The target is a thiamin/hydroxymethyl pyrimidine-binding YkoF putative domain-containing protein from Clostridia.

Target sequence: MPSCQFSLYPLGTGDLSPIIDKALEQLKDMGLQYEMGNMSTVFYGSSEEVFTALKRMYEAVSMHPVVMNFTVSNACPVAPKGKDKS

Starting nanobody, numbered sequentially along the chain: QVQLVESGGGLVQAGGSLRLSCAASGSISEFDTMGWYRQAPGKQREVVATSSSSGRIYYADSVKGRFTISRDNDKNTVDLQMNNLKPEDTADYYCRALNYESYSYFTSYWGQGTQVTVSS

The two are predicted to dock like this:
């Protein structure tokens, strides 16, 4: 299962949390698993889901000058922290 | 405990319609996201459509314009109206409800699945 690590670097603003929250909202809307770390966020999905999510996150924050950096892999172990119950 | 029960799957001709229904029962009455996922043979499970508690709706590009998700928070249901069905829509369809408990944790509940087969 593909994984993606991404980081957002908003430029010219001192309050980064609202910008990060807009990006995470896209992952939540898509129902994707993600883990927010100190310097980056990792999320998981199909190839189509990963690249769709990246586009949506970029568009959601593109009213700000930003740099978005990401790495996509199909070879990394999945380490989800969420619980699926059924 | 939360239980999700799907219904509405079946066999349909290409171009036809089906409506999938999902009812959630149990101790939790509100979810951050409810939606429908599907898994075709030999493929990974993928998101089809979701509805957030704030009213935001997401559709996968492959179903946009053909499928409509609707959510009834009073009845704790989420339905998927599927129109203009194509053979590539053939899959097991799963209802999902989830809460994001923190930035790094979520709890997710899945239904048992309902099969949709679209013949050409």
């Amino acid at each position: 299962m593909p994984s993606c690590q991404f980081s957002l670097y908003p430029l010219g603003t001192g309050d980064l949390s609202p910008i990060i929250d807009k990006a995470l909202e896209q992952l939540k809307d898509m129902g994707l698993q993600y883990e927010m770390g100190n310097m980056s966020t990792v999320f998981y999905g199909s190839s189509e889901e990963v690249f769709t999510a990246l586009k949506r996150m970029y568009e959601a924050v593109s009213m700000h000058p930003v740099v978005m950096n990401f790495t996509v892999s199909n070879a990394c172990p999945v380490a989800p922290k969420g619980k699926d119950k059924s | 405990q939360v239980q999700l029960v799907e219904s509405g799957g079946g066999l349909v001709q290409a171009g036809g319609s089906l409506r999938l229904s999902c009812a959630a029962s149990g101790s939790i009455s509100e979810f951050d996201t409810m939606g429908w996922y599907r898994q075709a043979p030999g493929k990974q499970r993928e998101v089809v459509a979701t509805s957030s508690s704030s009213g935001r709706i997401y559709y996968a590009d492959s179903v946009k314009g053909r499928f409509t998700i609707s959510r009834d928070n009073d009845k704790n249901t989420v339905d998927l109206q599927m129109n203009n069905l194509k053979p590539e829509d053939t899959a097991d369809y799963y209802c999902r409800a989830l809460n994001y408990e923190s930035y790094s944790y979520f709890t997710s509940y899945w239904g048992q699945g309902t099969q949709v087969t679209v013949s050409s």

Every structure and change in binding described here is a computed prediction, not a measurement.

Q: In the binder's CDR2, Thr50 hydrogen-bonds to the backbone of target Asp29, and in CDR3, Ser104 does the same with target Met36. What follows from T50E and S104F?

A: The candidate underperforms the starting sequence in silico, and the model cannot place it reliably. Both mutations remove a small hydroxyl side chain, and glutamate beside the target's Asp29 may add repulsion.

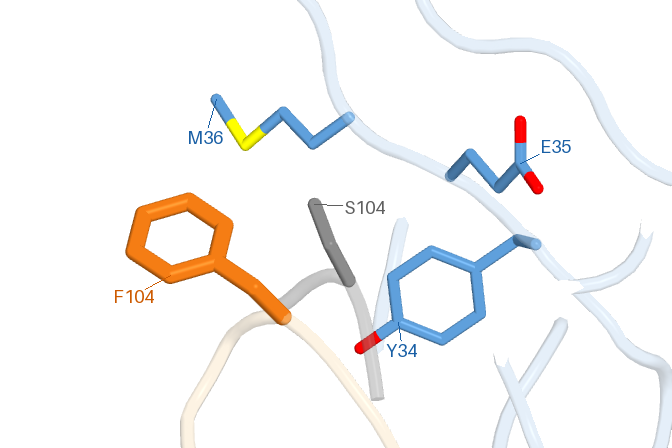
S104F, laid onto the parent's pose near target Tyr34, Glu35 and Met36, with the old side chain gray, the new one orange and the target blue. The close-ups each come from a single predicted structure, whose polar contacts are dashed; the text follows the consensus of the predictions, so the two can differ.

Q: Binder Tyr58 in CDR2 rests against target Met30 and Arg56. Tyr103 in CDR3 hydrogen-bonds to target Asp21 and lies against Leu24 and Met36. How do Y58N and Y103K fare?

A: Computed binding goes down, with no dependable pose. Lysine could complement the target's Asp21, but giving up both rings probably costs packing surface.

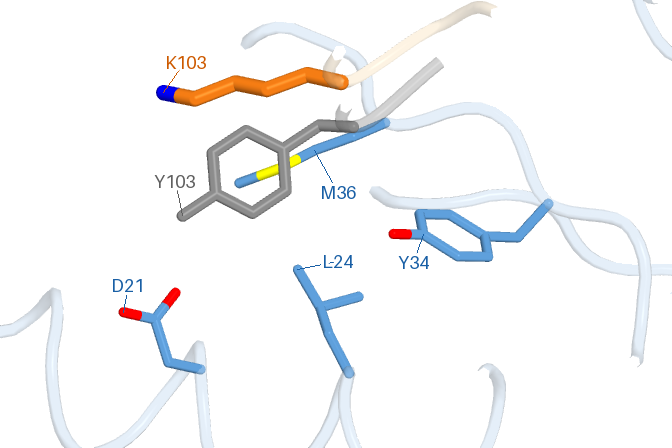
Y103K with target Asp21, Leu24, Tyr34 and Met36.

Q: Tyr100 in CDR3 lies against target Lys28 and Tyr34 and hydrogen-bonds to the Leu32 backbone. What if Y100R is paired with S104I, replacing the serine that bonds to target Met36?

A: The pair is predicted to be deleterious, and its placement is uncertain. Arginine would bring positive charge toward the target's Lys28, while isoleucine cannot make serine's side-chain hydrogen bond.

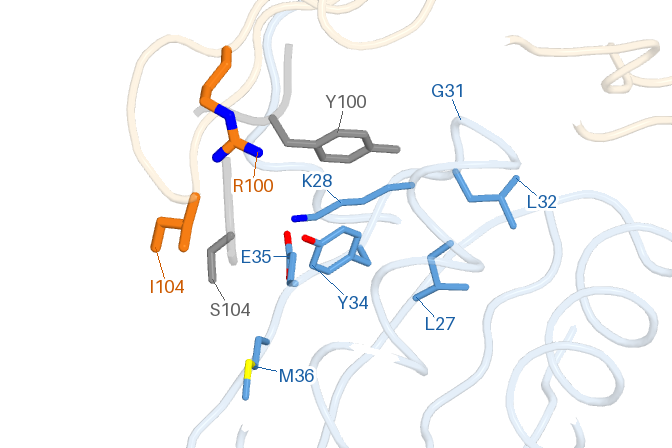
Y100R and S104I, laid onto the parent's pose near target Lys28, Leu32, Tyr34 and Met36.

Q: Further along CDR3, Tyr105 has no lasting target contact, while Phe106 leans on target Gln33 and Gly82. What do Y105T and F106Q do?

A: Computed binding goes up, and this candidate becomes the parent sequence. Thr105 stays clear of the target, but Gln106 hydrogen-bonds to the backbone of target Tyr34. An amide may suit this polar strand better than a ring, though neither mutation is tried alone.

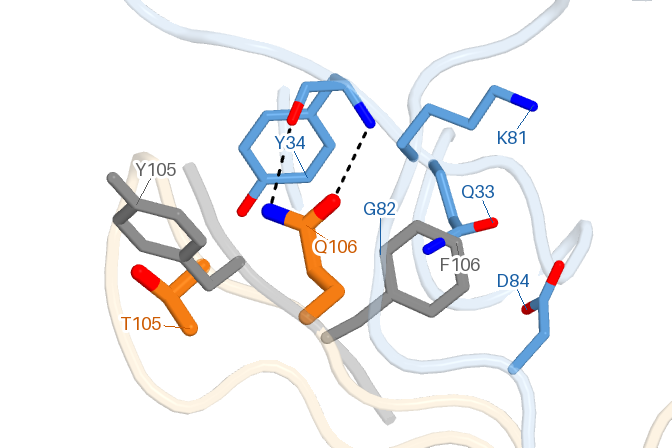
F106Q and Y105T with target Gln33, Tyr34 and Gly82.

Q: Binder Ser108 in CDR3 pairs its backbone with target Lys83 and Lys85 and hydrogen-bonds to Asp84. What happens with S108V plus Y100D, which replaces the ring against target Lys28, Leu32 and Tyr34?

A: By the model, this candidate is much less likely to bind than the parent sequence. No clear pose emerges. Aspartate probably cannot fill the ring's space, and valine has no hydroxyl to offer.

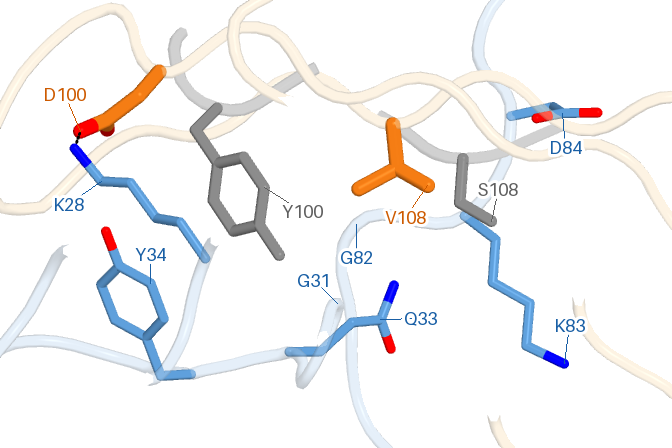
Y100D and S108V with target Lys28, Tyr34, Lys83 and Asp84.

Q: In CDR3, Leu98 sits against target Gly31 and Ser102 just grazes target Tyr34. How does the model respond to L98D and S102D?

A: They are computed to be strongly unfavorable, leaving the binding geometry unresolved. A carboxylate is costly to strip of water, and the target's Gly31 offers no compensating charge.

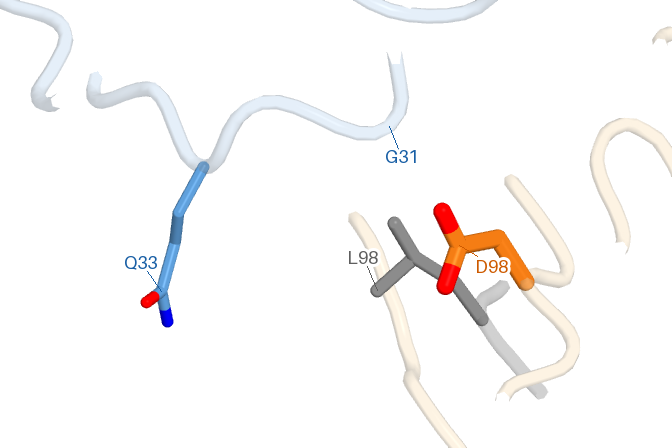
L98D with target Gly31 and Gln33.

Q: Ser52 in CDR2 only brushes target Asp29, and binder Tyr103 contacts target Asp21, Leu24 and Met36. What comes of S52T with Y103R?

A: This candidate outperforms the parent sequence in silico and replaces it. Binder Thr52 now presses against target Asp29. Arg103 forms a salt bridge with target Asp21 and hydrogen-bonds to Ser17 while still covering Leu24 and Met36, although binder Ser108 loses its backbone bond to target Lys83. Arginine plausibly serves both the acidic and nonpolar parts of this patch. The earlier lysine came with Y58N, so the two bases cannot be compared directly.

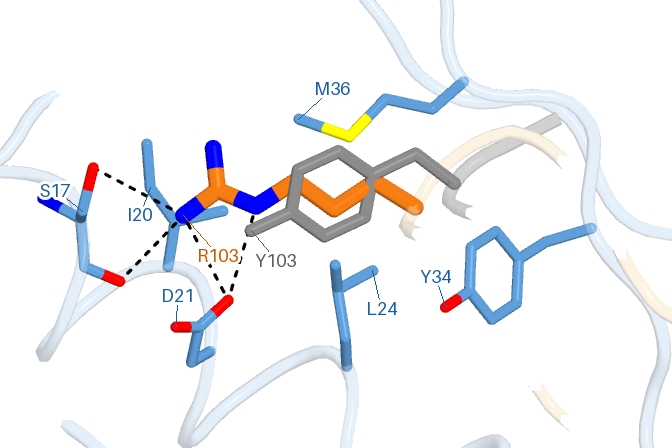
Y103R with target Ser17, Asp21, Leu24 and Met36.

Q: Phe31 in CDR1 makes no consistent target contact, and binder Ser102 skims target Tyr34. What is the effect of F31Y and S102G?

A: The mutations are predicted to be beneficial, and both enter the parent sequence. Neither new residue holds a target contact. Elsewhere, binder Trp110 gains a backbone bond to target Lys85, and binder Arg96 loses its bond to target Gly31. Glycine may let the loop settle differently, but the contacts do not explain the gain.

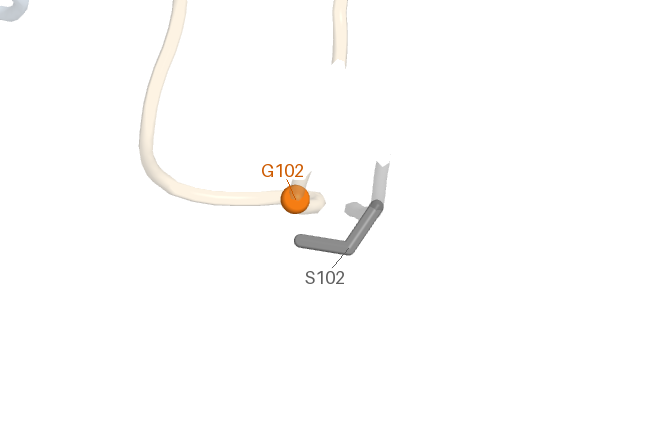
S102G, with no target residue close enough to draw.

Q: Binder Leu98 lies on target Gly31, and Arg103 pairs with target Asp21 beside Leu24 and Met36. Where do L98D and R103H lead?

A: Computed binding goes down sharply. Asp98 scarcely reaches target Gly31, and His103 keeps the packing but trades the salt bridge for a hydrogen bond. Other CDR3 contacts shift, with binder Arg96 and Ser108 both losing their bonds to target Asp84. L98D is a likely contributor, since both candidates carrying it fall far.

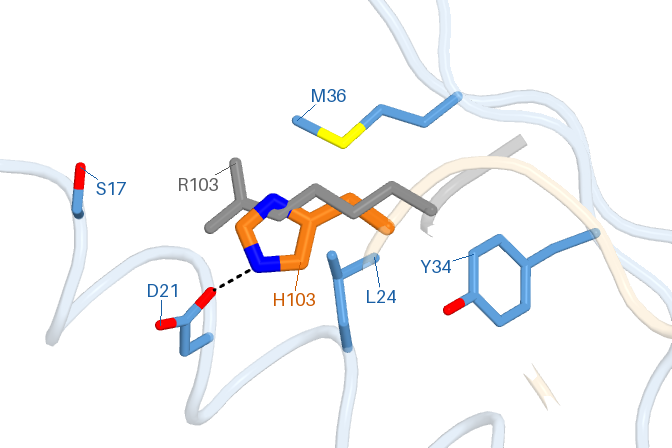
R103H with target Asp21, Leu24 and Met36.

Q: Thr107 in CDR3 lightly touches target Lys83, and binder Ser108 bonds to target Lys83, Asp84 and Lys85. What about T107D with S108G?

A: The pair is predicted to be neutral, so the parent sequence stays. Asp107 remains peripheral, and Gly108 keeps only the backbone bond to target Lys85. Binder Thr105 takes over from Gln106 in bonding to target Tyr34, which may offset the losses.

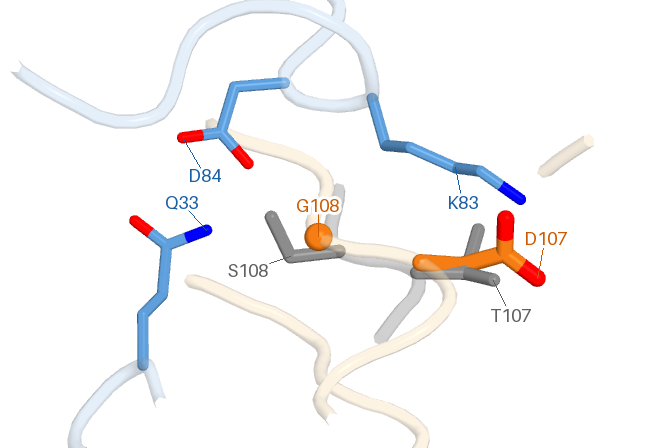
S108G and T107D with target Gln33, Lys83 and Asp84.

Q: Thr33 in CDR1 hydrogen-bonds to the backbone of target Lys28. How does T33V fare alongside S108G, at the serine contacting target Lys83, Asp84 and Lys85?

A: Computed binding is about the same, and neither mutation is kept. Val33 only grazes target Lys28, while Gly108 again holds the target's Lys85 backbone. Both hydroxyls appear dispensable, perhaps because valine preserves threonine's shape and backbone pairing needs no side chain.

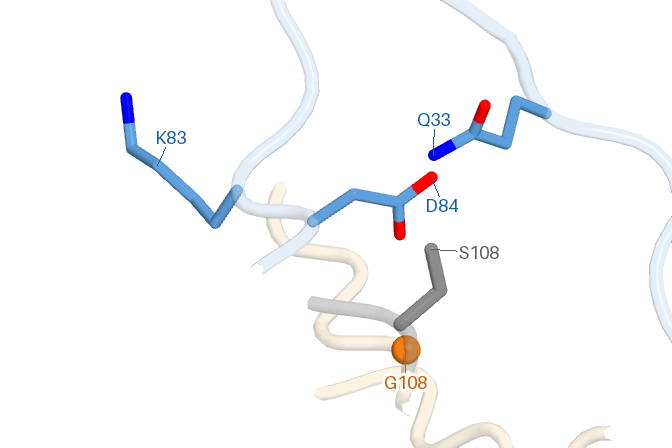
S108G with target Gln33, Lys83 and Asp84.

Q: Glu101 in CDR3 has no persistent target contact, and binder Thr107 brushes target Lys83. What do E101D and T107D bring?

A: The candidate performs on a par with the parent sequence in silico and is set aside. Asp107 forms a salt bridge with target Lys85, but binder Trp110 loses its backbone bond there, possibly an even trade. Asp101 stays away from the target, and binder Thr105 again replaces Gln106 at target Tyr34.

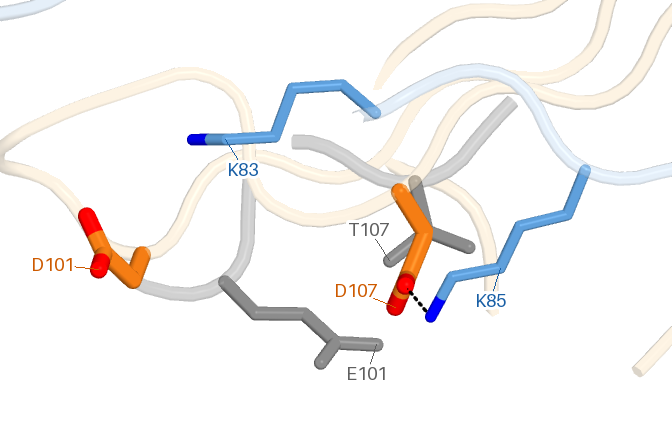
T107D and E101D with target Lys83 and Lys85.

Q: Binder Thr50 bonds to the backbone of target Asp29, and Tyr100 contacts target Lys28, Leu32 and Tyr34. What results from T50A with Y100D?

A: The combination is predicted to be highly deleterious. Ala50 loses the hydrogen bond. Asp100 makes a salt bridge with target Lys28 and a hydrogen bond to Tyr34, but the ring's packing is gone, and binder Arg103 comes off target Leu24. Charge pairing apparently cannot make up for these losses.

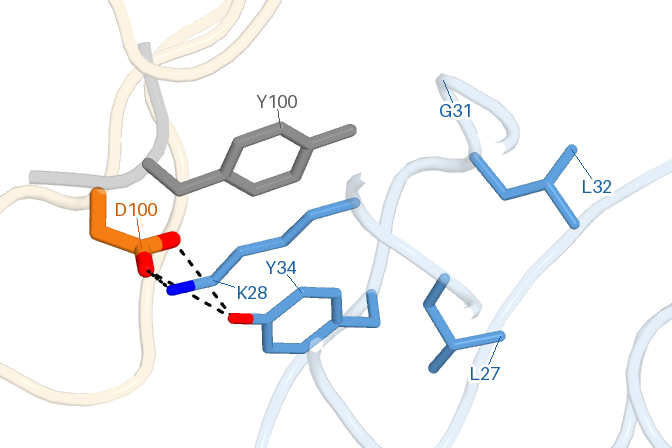
Y100D with target Lys28, Leu32 and Tyr34.

Q: Binder Thr33 bonds to the backbone of target Lys28, and Tyr58 lies against target Met30 and Arg56. How do T33A and Y58F turn out?

A: Computed binding goes down steeply. Phe58 keeps the same packing, whereas Ala33 loses touch with the target. Binder Arg96 and Trp110 also lose bonds to target Asp84 and Lys85, respectively. Since valine was tolerated at 33, lost bulk may matter more there than the lost hydroxyl, though Y58F could contribute.

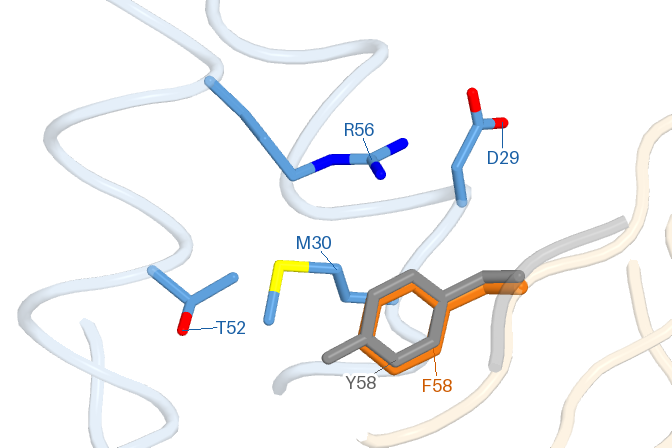
Y58F with target Asp29, Met30, Thr52 and Arg56.

Q: Arg96 in CDR3 hydrogen-bonds to target Gln33 and forms a salt bridge with Asp84. What if R96H joins Y58E, at the ring against target Met30 and Arg56?

A: This candidate is far less likely to bind, by the model, and has no trustworthy pose. Histidine is shorter than arginine and mostly uncharged, so it probably cannot keep the salt bridge. Glutamate likely suits the target's nonpolar Met30 poorly.

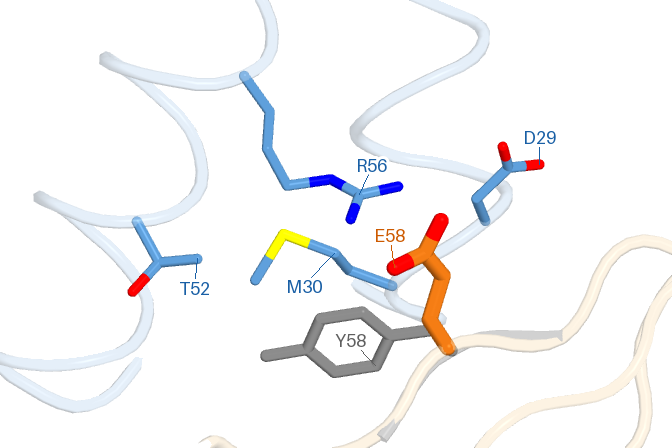
Y58E, laid onto the parent's pose near target Asp29, Met30, Thr52 and Arg56.

Q: Binder Arg96 holds target Gln33 and Asp84, while Tyr100 contacts target Lys28, Leu32 and Tyr34. What is the verdict on R96S with Y100R?

A: It underperforms the parent sequence by a wide margin in silico. Ser96 no longer reaches the target, and Arg100 sets its positive charge near target Lys28. Other CDR3 contacts with target Leu24, Tyr34 and Asp84 disappear. Candidates with either charge at 100 fare poorly, suggesting that the ring itself matters.

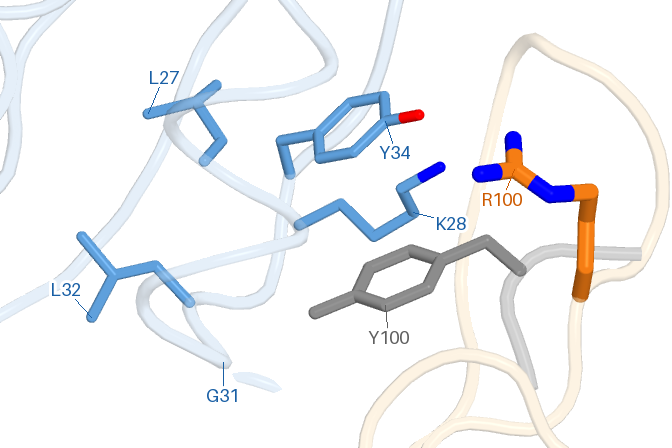
Y100R with target Lys28, Leu32 and Tyr34.

Q: Binder Thr33 bonds to the backbone of target Lys28, and Ser104 now only skims target Tyr34 and Met36. What do T33N and S104W produce?

A: The pair is computed to be very unfavorable. Asn33 bonds to the backbones of target Lys28 and Asp29, and Trp104 rests on target Met36, yet binder Arg96 loses its salt bridge with target Asp84. The added bulk may displace CDR3, which would fit the earlier phenylalanine and isoleucine at 104.

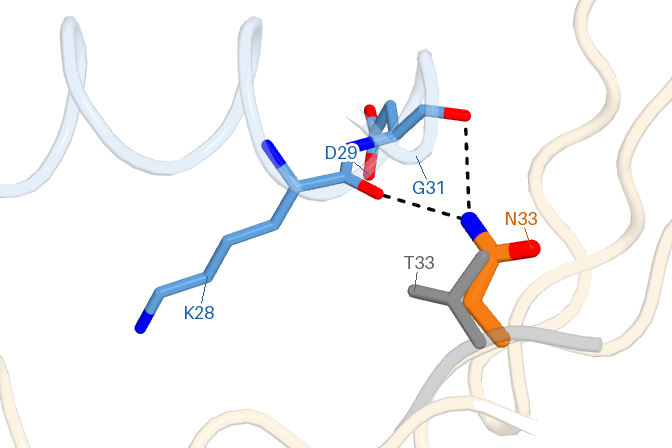
T33N with target Lys28, Asp29 and Gly31.

The best design overall carries F31Y, S52T, S102G, Y103R, Y105T and F106Q. It is predicted to bind far better than the start, with moderate confidence in its interface.

Final sequence: QVQLVESGGGLVQAGGSLRLSCAASGSISEYDTMGWYRQAPGKQREVVATSTSSGRIYYADSVKGRFTISRDNDKNTVDLQMNNLKPEDTADYYCRALNYEGRSTQTSYWGQGTQVTVSS

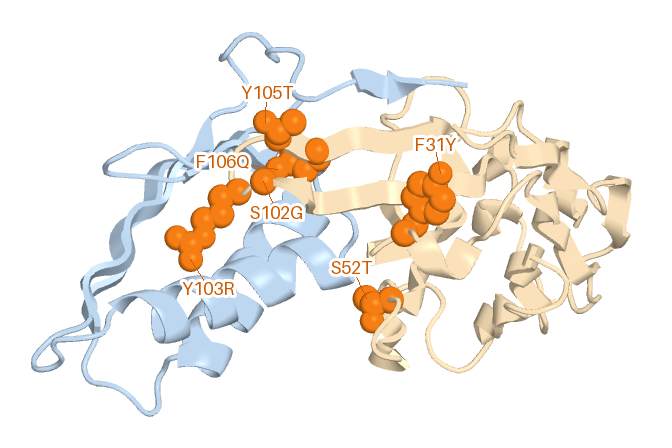
The final complex, with the target pale blue, the binder pale orange and the side chains that differ from the start as orange spheres.

The predictions favor a binder whose CDR3 carries much of the interface: arginine at 96 for target Asp84, leucine at 98 against target Gly31, tyrosine at 100 against target Lys28 and Tyr34, and arginine at 103 spanning target Asp21, Leu24 and Met36. They also favor glutamine at 106 for the target's Tyr34 backbone, and backbone pairing with target Lys85, with some freedom in the side chains at 107 and 108. Outside CDR3, they lean toward threonine or valine at 33, threonines at 50 and 52 beside target Asp29, and tyrosine at 58 against target Met30. Binder Arg56, never varied, pairs with target Glu25 and Asp29.

Because the mutations come in pairs, each preference is an inference. The predictions argue against acids at binder positions 50, 58 and 98, either charge at 100, a shorter side chain at 96, and large nonpolar residues at 104.